# Changing a minibinder against a heavy-metal-associated domain

The target is the heavy-metal-associated domain-containing protein from Sulfobacillus thermosulfidooxidans.

Target sequence: MVKVQTFTVVGDEKLHCASCEARVGKALRRIPGVHSVIADHQTQKIEVTFSLNETAEEVIQDRLEALGYQVKVEVSS

Starting binder sequence: QSPRDAILEMQKKQKKNINPLMSREEAEIAEFLLDDDISKYSDKELIIYLEHKLSEVKNMLKYAKRKNKSKAYIKLLERIIKDIERMLKKFKNQ

Folding the sequences together gives this model.
């Protein structure tokens, strides 16, 4: 089952440019089960599409923290 | 030496410090950190890039220490910070 989850960057370190967006995308897509990533430095939102039987939002959040970003999990649908 | 050449040199040098003592996750993150495409930036933009990168890597280091990541990974992040600080000092004084 595929889920779309949006994370909002809330910490002191924000996404600054397209380079940040690209690096976030590359790193998250290495997580097994992550299918697509859309990171937007203008909105500070990171939208991730992933398989629930392969990974979880907590795994994705931990990877974002490893990249230097504190994030808030948006209310999922 | 231009800011572009200095950054490319740091990327090449520090990639050699990615080693088997790191976890797969640590090595992947380190490779992505050192693989930014800077071809589109002017020299002024590269200084701004370095300032942003310094902030990012400092936050990565804080997380790595809090989560007790491998010593090799933590040392790599510290070396990258030192290189960026040296580059910023050099290029902002010109």
């Amino acid at each position: 089952m595929v889920k779309v989850q949006t994370f909002t960057v809330v910490g002191d370190e924000k996404l600054h440019c397209a380079s940040c967006e690209a690096r976030v995308g590359k790193a998250l897509r290495r997580i097994p089960g992550v299918h697509s990533v859309i990171a937007d430095h203008q909105t500070q939102k990171i939208e991730v599409t992933f398989s629930l039987n392969e990974t979880a939002e907590e795994v994705i959040q931990d990877r974002l923290e490893a990249l230097g970003y504190q994030v808030k999990v948006e209310v999922s649908s | 030496q231009s800011p572009r050449d200095a950054i490319l040199e740091m990327q090449k040098k520090q990639k050699k410090n990615i080693n088997p003592l790191m976890s797969r996750e640590e090595a992947e993150i380190a490779e992505f950190l050192l693989d930014d495409d800077i071809s589109k930036y002017s020299d002024k933009e590269l200084i701004i890039y370095l300032e942003h990168k310094l902030s990012e890597v400092k936050n990565m280091l804080k997380y790595a220490k809090r989560k007790n990541k491998s010593k090799a990974y933590i040392k790599l992040l510290e070396r990258i910070i030192k290189d960026i600080e040296r580059m910023l000092k050099k290029f902002k004084n010109q």

All structures here are computed, and every effect on binding is an estimate that no experiment has tested.

## p.Met60Gln

The parent, meaning the best design so far, is initially the starting binder. Its Met60, in helix 3, rests against target Leu67. If we swap in glutamine, is the binder predicted to hold the target any differently?

Prediction: Yes, it loses much of its hold. The mutant has no reliable bound arrangement. Glutamine is close to methionine in size, so the likely problem is placing a polar amide against a hydrophobic leucine.

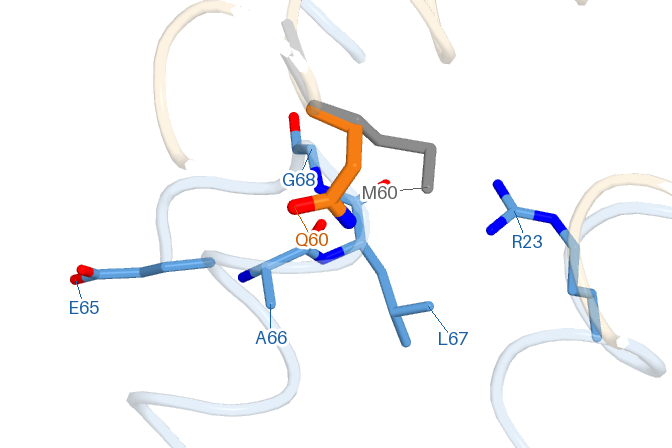
The p.Met60Gln mutant is laid onto the parent's pose, with the old side chain gray, the new one orange, and target residues including Ala66, Leu67 and Gly68 blue. Here and below, any dashes link polar atoms that lie close in one sampled model; only those that persist from model to model count as bonds in the text.

## p.Lys40Tyr

Binder Lys40 lies in a loop and makes no lasting contact with the target. What would you expect tyrosine here to do to binding strength, if anything?

Prediction: Probably weaken it, so the parent stays. Tyrosine finds no lasting partner either, and the contacts do not explain the loss.

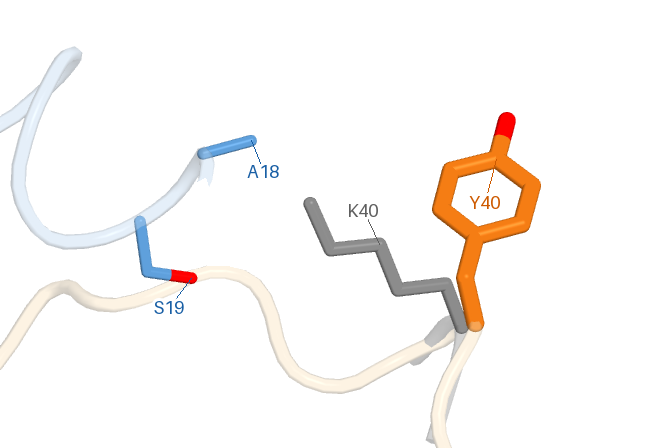
The p.Lys40Tyr change is shown with target Ala18 and Ser19.

## p.Asn59Lys

Binder Asn59, in helix 3, sits against target Gly68 and hydrogen-bonds to its backbone. Is the lysine mutant predicted to bind better than, worse than, or the same as the parent?

Prediction: Far worse. It cannot be placed on the target with confidence. A short amide suits a close approach to exposed backbone, and the longer, charged lysine probably cannot reproduce that fit.

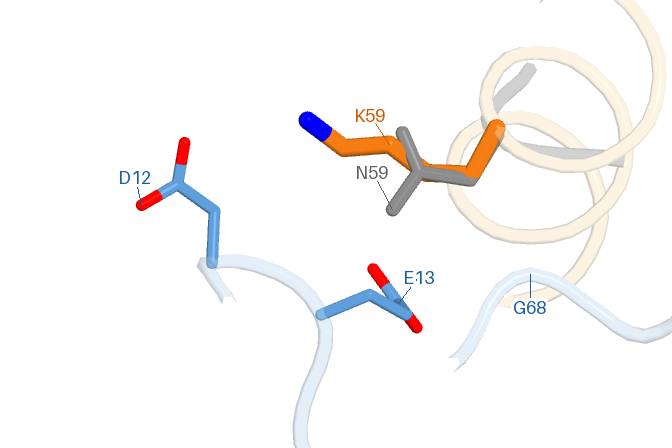
The p.Asn59Lys change is shown with target Asp12, Glu13 and Gly68.

## p.Glu28Ala/p.Ser55Ala/p.Glu56Phe

In binder helix 2, Glu28 forms a salt bridge with target Arg30. In helix 3, Ser55 hydrogen-bonds to target Glu13. Binder Glu56 lies against that like-charged glutamate, pairs with target Arg23 and hydrogen-bonds to target Tyr69. With alanine at 28 and 55 and phenylalanine at 56, does the modeled hold differ?

Prediction: Yes, it loosens, and the changes are dropped. Binder Ala28 only grazes target Arg30, binder Ala55 touches target Glu13, and binder Phe56 meets target Glu13, Gly68 and Tyr69. The new packing may not repay the lost polar interactions, but no single change can be blamed.

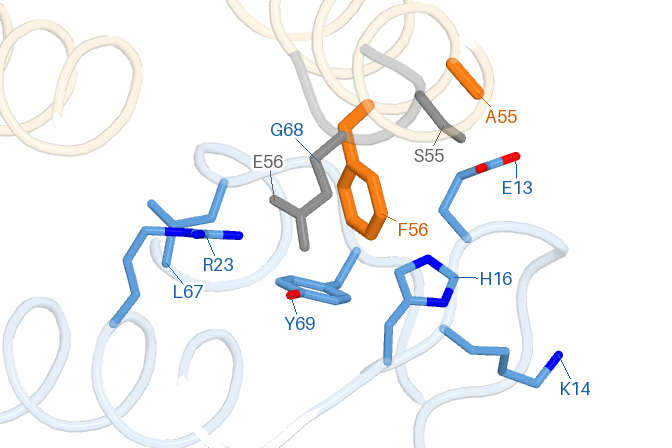
The p.Ser55Ala/p.Glu56Phe changes appear with target residues including Glu13, Arg23, Gly68 and Tyr69.

## p.Ile29Phe/p.Tyr49Arg/p.Glu56Asp

Binder Ile29, in helix 2, nestles against target Arg63 and Leu67. In helix 3, Tyr49 has no steady partner, while Glu56 contacts target Glu13, Arg23 and Tyr69. What would you expect phenylalanine, arginine and aspartate, respectively, to do to binding?

Prediction: Probably weaken it greatly. No dependable pose emerges. Phenylalanine might crowd the hydrophobic contact and aspartate might fall short of its partners, but the effects cannot be separated.

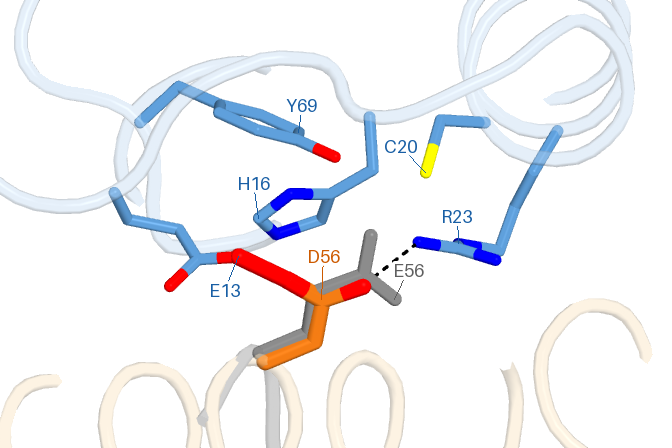
The p.Glu56Asp change appears with target residues including Glu13, Arg23 and Tyr69.

## p.Glu25Arg/p.Tyr41His/p.Lys53Tyr

Binder Glu25, in helix 2, forms a salt bridge with target Arg63. The binder's loop residue Tyr41 brushes target Cys17 and Ser19, and its helix 3 Lys53 lies near the like-charged target Arg23. With arginine, histidine and tyrosine in their respective places, is predicted binding better, worse or the same?

Prediction: Far worse. The modeled placement becomes unreliable. Turning attraction to target Arg63 into repulsion is a plausible cause, although the other changes may contribute.

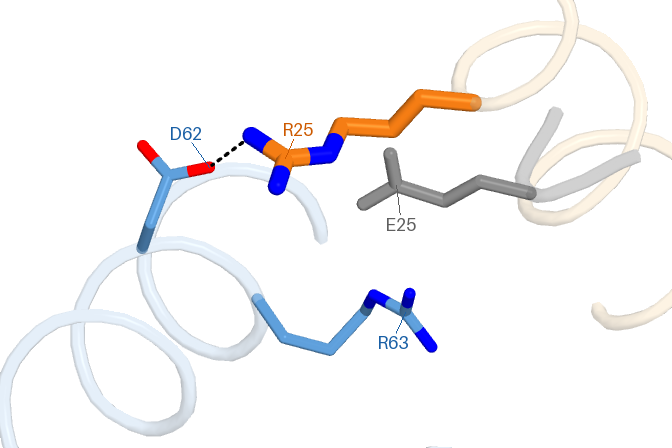
The p.Glu25Arg change is shown with target Asp62 and Arg63.

## p.Gln1Asn/p.Phe32Val/p.His52Tyr

Gln1, at the binder's tip, has no steady target contact. Binder Phe32, in helix 2, covers target Arg23, Lys26, Ala27 and Arg30, and binder His52, in helix 3, touches target His16. If we swap in asparagine, valine and tyrosine, respectively, does the predicted hold differ?

Prediction: Yes, it holds on better, and this mutant becomes the parent. Valine keeps the old contacts except target Arg30, tyrosine still meets target His16, and asparagine remains unengaged.

Elsewhere, binder Glu28 switches its salt bridge from target Arg30 to Arg63. Hydrogen bonds appear from the backbone of binder Asp35 to target Lys26 and from binder Asn59 to target Glu13, while binder Glu25 and Ile29 lose some packing. The smaller valine may let the helix settle differently, but the credit belongs to the set.

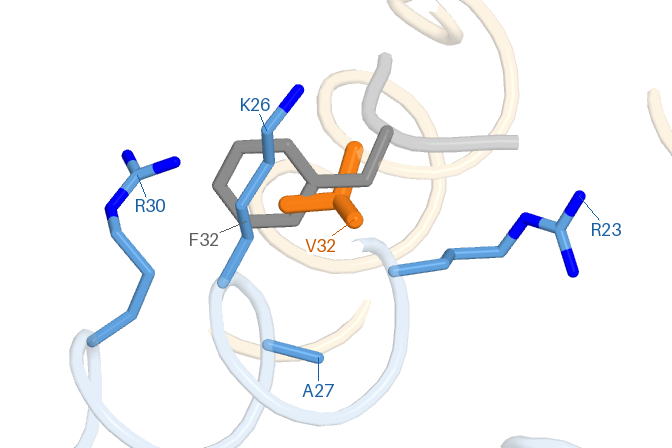
The p.Phe32Val change is shown with target Arg23, Lys26, Ala27 and Arg30.

## p.Glu28Lys/p.Leu33His/p.Glu56Lys

Binder Glu28 now touches target Arg30 and pairs with target Arg63. Binder Leu33, also in helix 2, grazes target Arg23, and binder Glu56 bonds with target Arg23 and Tyr69. What would you expect for binding if both glutamates become lysine and the leucine becomes histidine?

Prediction: Probably a large loss. No convincing complex forms in the model. Both lysines bring positive charge toward target arginines, so repulsion is a reasonable guess, though this mutant isolates neither.

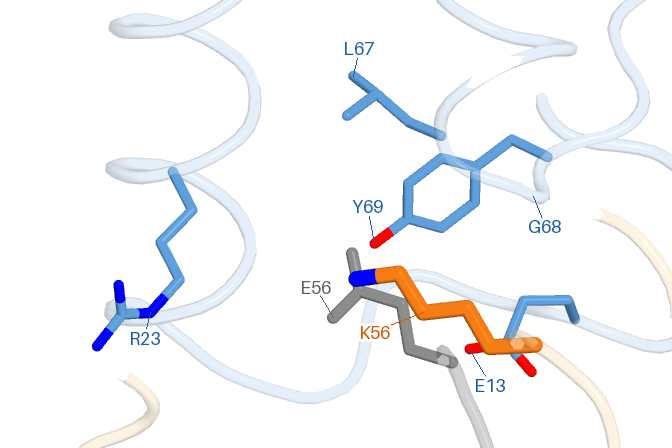
The p.Glu56Lys change appears with target residues including Glu13, Arg23 and Tyr69.

## p.Met60Trp

Binder Met60 still rests on target Leu67. Is a tryptophan mutant predicted to bind better than, worse than, or the same as the parent?

Prediction: Far worse. It has no trustworthy pose, perhaps because the rigid ring is too bulky. Together with the glutamine result, this suggests that the site needs a side chain both nonpolar and moderate in size.

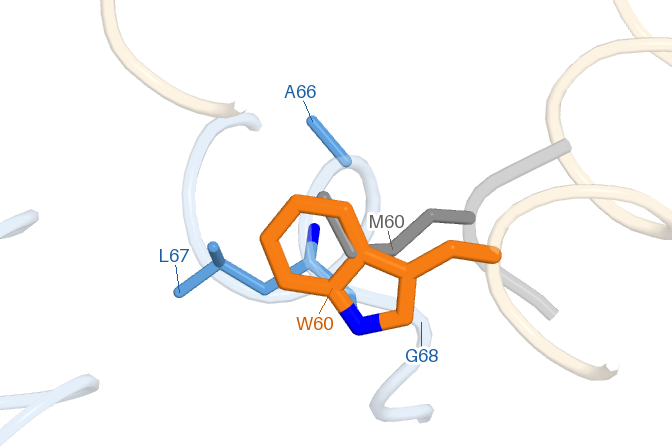
The p.Met60Trp change is shown with target Ala66, Leu67 and Gly68.

## p.Leu21Lys

Binder Leu21 sits in a loop without a regular target partner. If we swap in lysine, is the binder expected to hold on any differently?

Prediction: Not really; it is about the same, and the parent is kept. Lysine makes no regular contact either, which probably explains why the added charge is tolerated.

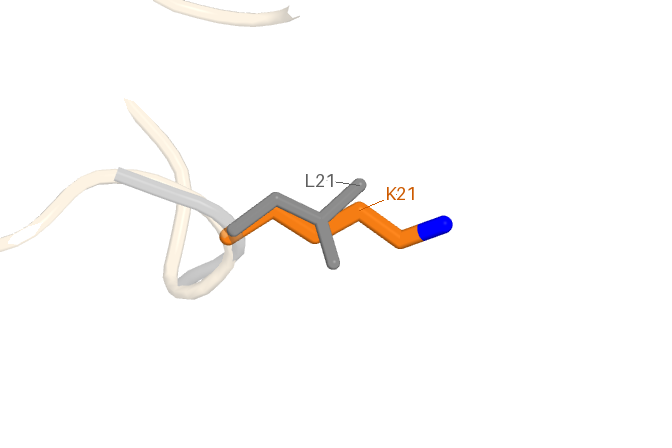
The p.Leu21Lys change has no target residue near enough to draw.

## p.Glu28Ser

Binder Glu28 leans on target Arg30 and forms a salt bridge with target Arg63. What would you expect serine to do to binding strength, if anything?

Prediction: Probably nothing much, so glutamate stays. Serine gives up the salt bridge but hydrogen-bonds to target Arg30, which may compensate.

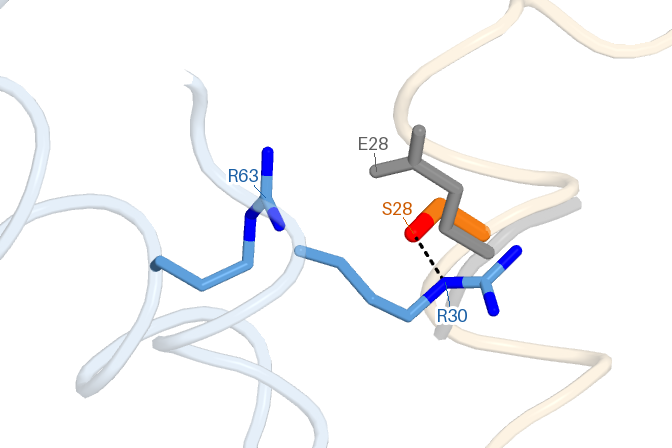
The p.Glu28Ser change is shown with target Arg30 and Arg63.

## p.Asn59Gln

In this parent, Asn59 hydrogen-bonds to target Glu13 and lies against both it and target Gly68. Is predicted binding better, worse or the same with glutamine?

Prediction: About the same, and the change is not kept. Glutamine touches both residues without the hydrogen bond. A slightly longer neutral amide seems to fit where lysine, in the earlier parent, does not.

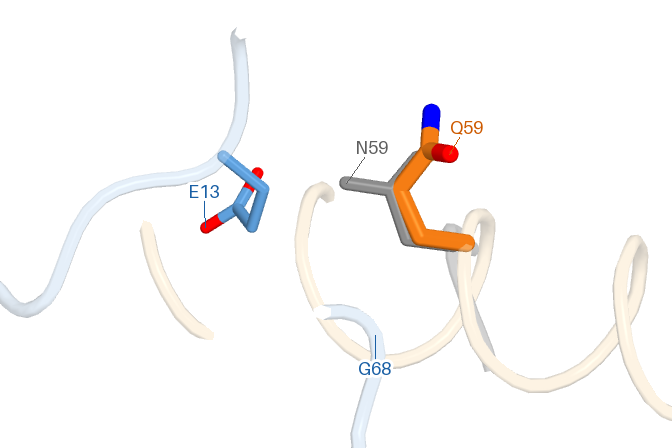
The p.Asn59Gln change is shown with target Glu13 and Gly68.

## p.Glu25Leu

Binder Glu25 pairs its negative charge with target Arg63. If we swap in leucine, does the modeled hold change?

Prediction: Yes, it weakens, so glutamate stays. Leucine rests on target Arg63 but cannot form a salt bridge. Among other shifts, binder Ile29 loses contact with that arginine, and binder Asn59 loses its hydrogen bond to target Glu13. A preference for negative charge at position 25 would fit both this mutant and the one containing p.Glu25Arg.

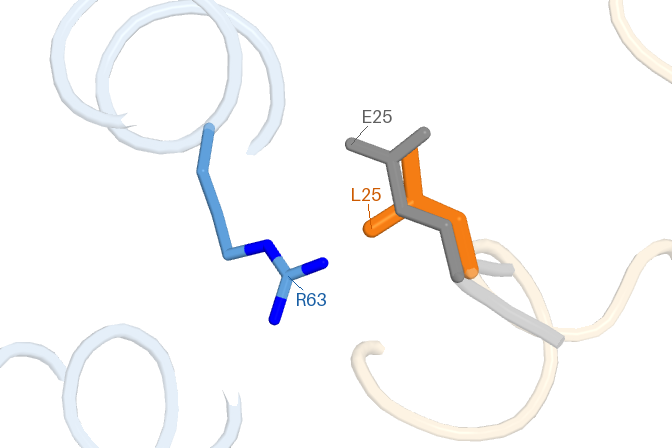
The p.Glu25Leu change is shown with target Arg63.

## p.Leu33His

Binder Leu33 makes only glancing contact with target Arg23. What would you expect histidine alone to do to binding?

Prediction: Probably weaken it, and the parent stands. Histidine makes the same faint contact, so the cause may be indirect. Hydrogen bonds to target Lys26 and Glu13 disappear, and binder Glu56 sits closer to the like-charged target Glu13. The loss is smaller than with p.Glu28Lys/p.Leu33His/p.Glu56Lys, suggesting that one or both lysines add harm there.

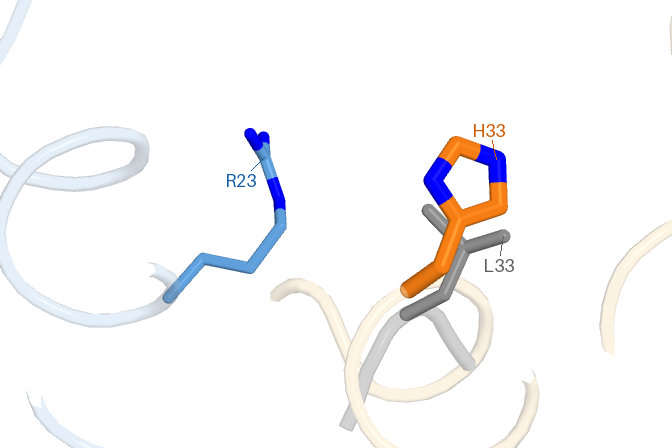
The p.Leu33His change is shown with target Arg23.

## p.Tyr63Ile

Binder Tyr63, in helix 3, lies across target Glu65 and Ala66. Is the isoleucine mutant predicted to bind better than, worse than, or the same as the parent?

Prediction: Far worse. Isoleucine touches target Glu65 and Gly68 but leaves Ala66, and a new salt bridge from binder Lys67 to target Glu65 does not rescue it. The broad ring probably covers the end of this target helix in a way that a short, branched side chain cannot.

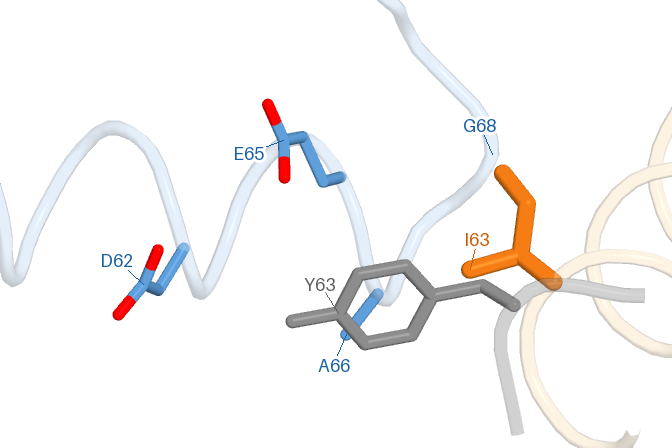
The p.Tyr63Ile change is shown with target Asp62, Glu65, Ala66 and Gly68.

## p.Glu56Val

Binder Glu56 forms a salt bridge with target Arg23 and a hydrogen bond with target Tyr69. If we swap in valine, does the predicted hold differ?

Prediction: Yes, it holds on better, and this mutant becomes the parent. Valine gives up both bonds and rests against target Glu13, while binder Asn59 moves its hydrogen bond from target Glu13 to the backbone of target Gly68.

Removing an acid near target Glu13, along with the cost of stripping water from it, may outweigh the lost bonds. The phenylalanine and lysine mutants also remove this acid, but their larger side chains and accompanying changes prevent a clean comparison.

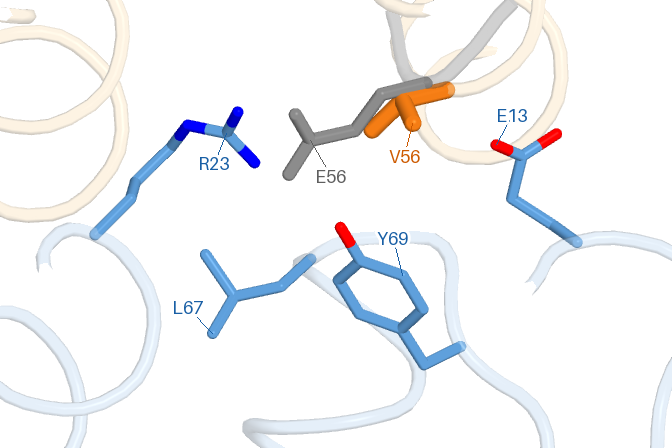
The p.Glu56Val change is shown with target Glu13, Arg23, Leu67 and Tyr69.

## p.Lys53Leu

Binder Lys53, in helix 3, places its positive charge near target Arg23. What would you expect leucine to do to binding strength, if anything?

Prediction: Probably strengthen it, and the change is carried into the new parent. Leucine only brushes target Arg23, so relief of repulsion is a likelier reason than added packing. Target Ser19 also gains hydrogen bonds with binder Tyr41 and the backbone of binder Asp37. Tyrosine at position 53 removes the charge too, but its bulk or its companion changes may mask any benefit.

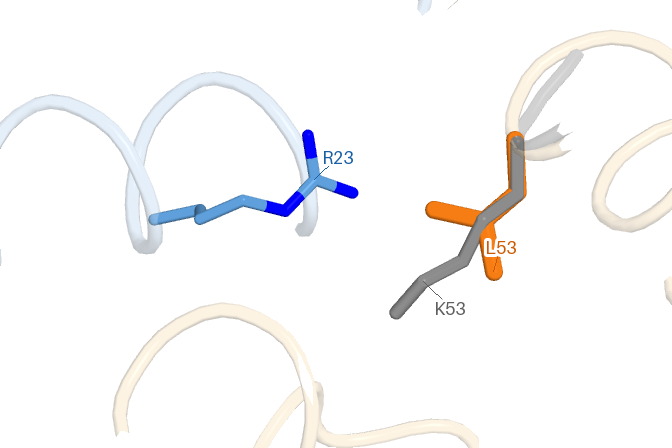
The p.Lys53Leu change is shown with target Arg23.

## p.Asp5Glu/p.Lys40Ser/p.Met87Ile

The binder's Asp5 in helix 1, Lys40 in a loop and Met87 in helix 4 all lack persistent target contacts. With glutamate, serine and isoleucine, respectively, is predicted binding better, worse or the same?

Prediction: About the same, so the parent stays. None of the new residues engages the target steadily. The tolerance of serine hints that the loss with p.Lys40Tyr reflects adding tyrosine more than removing lysine.

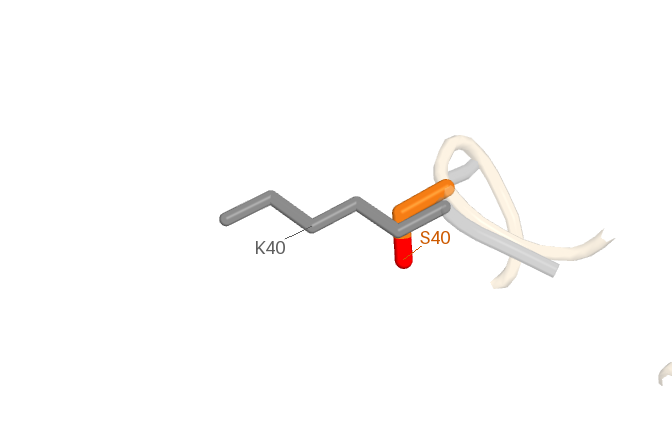
The p.Lys40Ser change has no target residue near enough to draw.

## What the predictions favor

The best design carries p.Gln1Asn/p.Phe32Val/p.His52Tyr/p.Lys53Leu/p.Glu56Val. It is predicted to bind far better than the starting binder, with a confidently modeled interface.

Final binder sequence: NSPRDAILEMQKKQKKNINPLMSREEAEIAEVLLDDDISKYSDKELIIYLEYLLSVVKNMLKYAKRKNKSKAYIKLLERIIKDIERMLKKFKNQ

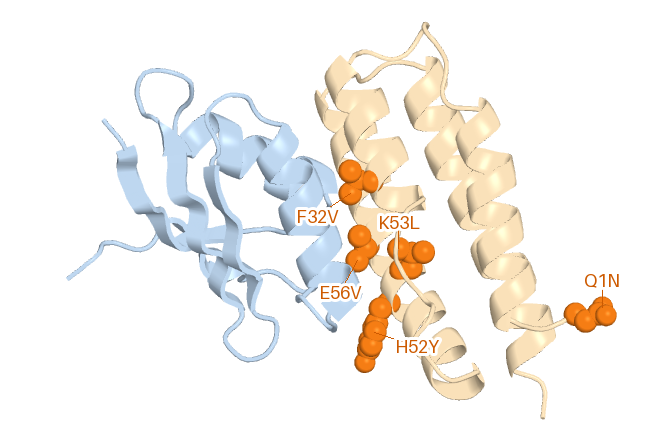
The final complex shows the target in pale blue and the binder in pale orange, with side chains that differ from the start as orange spheres.

Binder helices 2 and 3 carry most of the modeled interface. Against the target stretch from Glu65 to Gly68, the predictions favor a neutral amide at binder position 59, methionine at 60 and tyrosine at 63. Lysine at 59, glutamine or tryptophan at 60, and isoleucine at 63 each bring a large predicted loss.

Facing target Arg63, they favor an acid at binder position 25, with binder Ile29 packing alongside, while position 28 accepts glutamate or serine. Near target Arg23 and Glu13, they favor nonpolar leucine at binder position 53 and valine at 56, even at the price of a salt bridge. Binder Val32 and Tyr52 are supported only as part of a combined change. In the final model, binder Glu31, Asp35 and Asp36 add salt bridges to target Arg30, Lys26 and Arg23, respectively, though no mutant tests them.

The predictions argue against placing positive charge opposite this arginine-rich face. They also disfavor histidine at binder position 33 and tyrosine at 40, so a position with little or no target contact should not be assumed safe to change.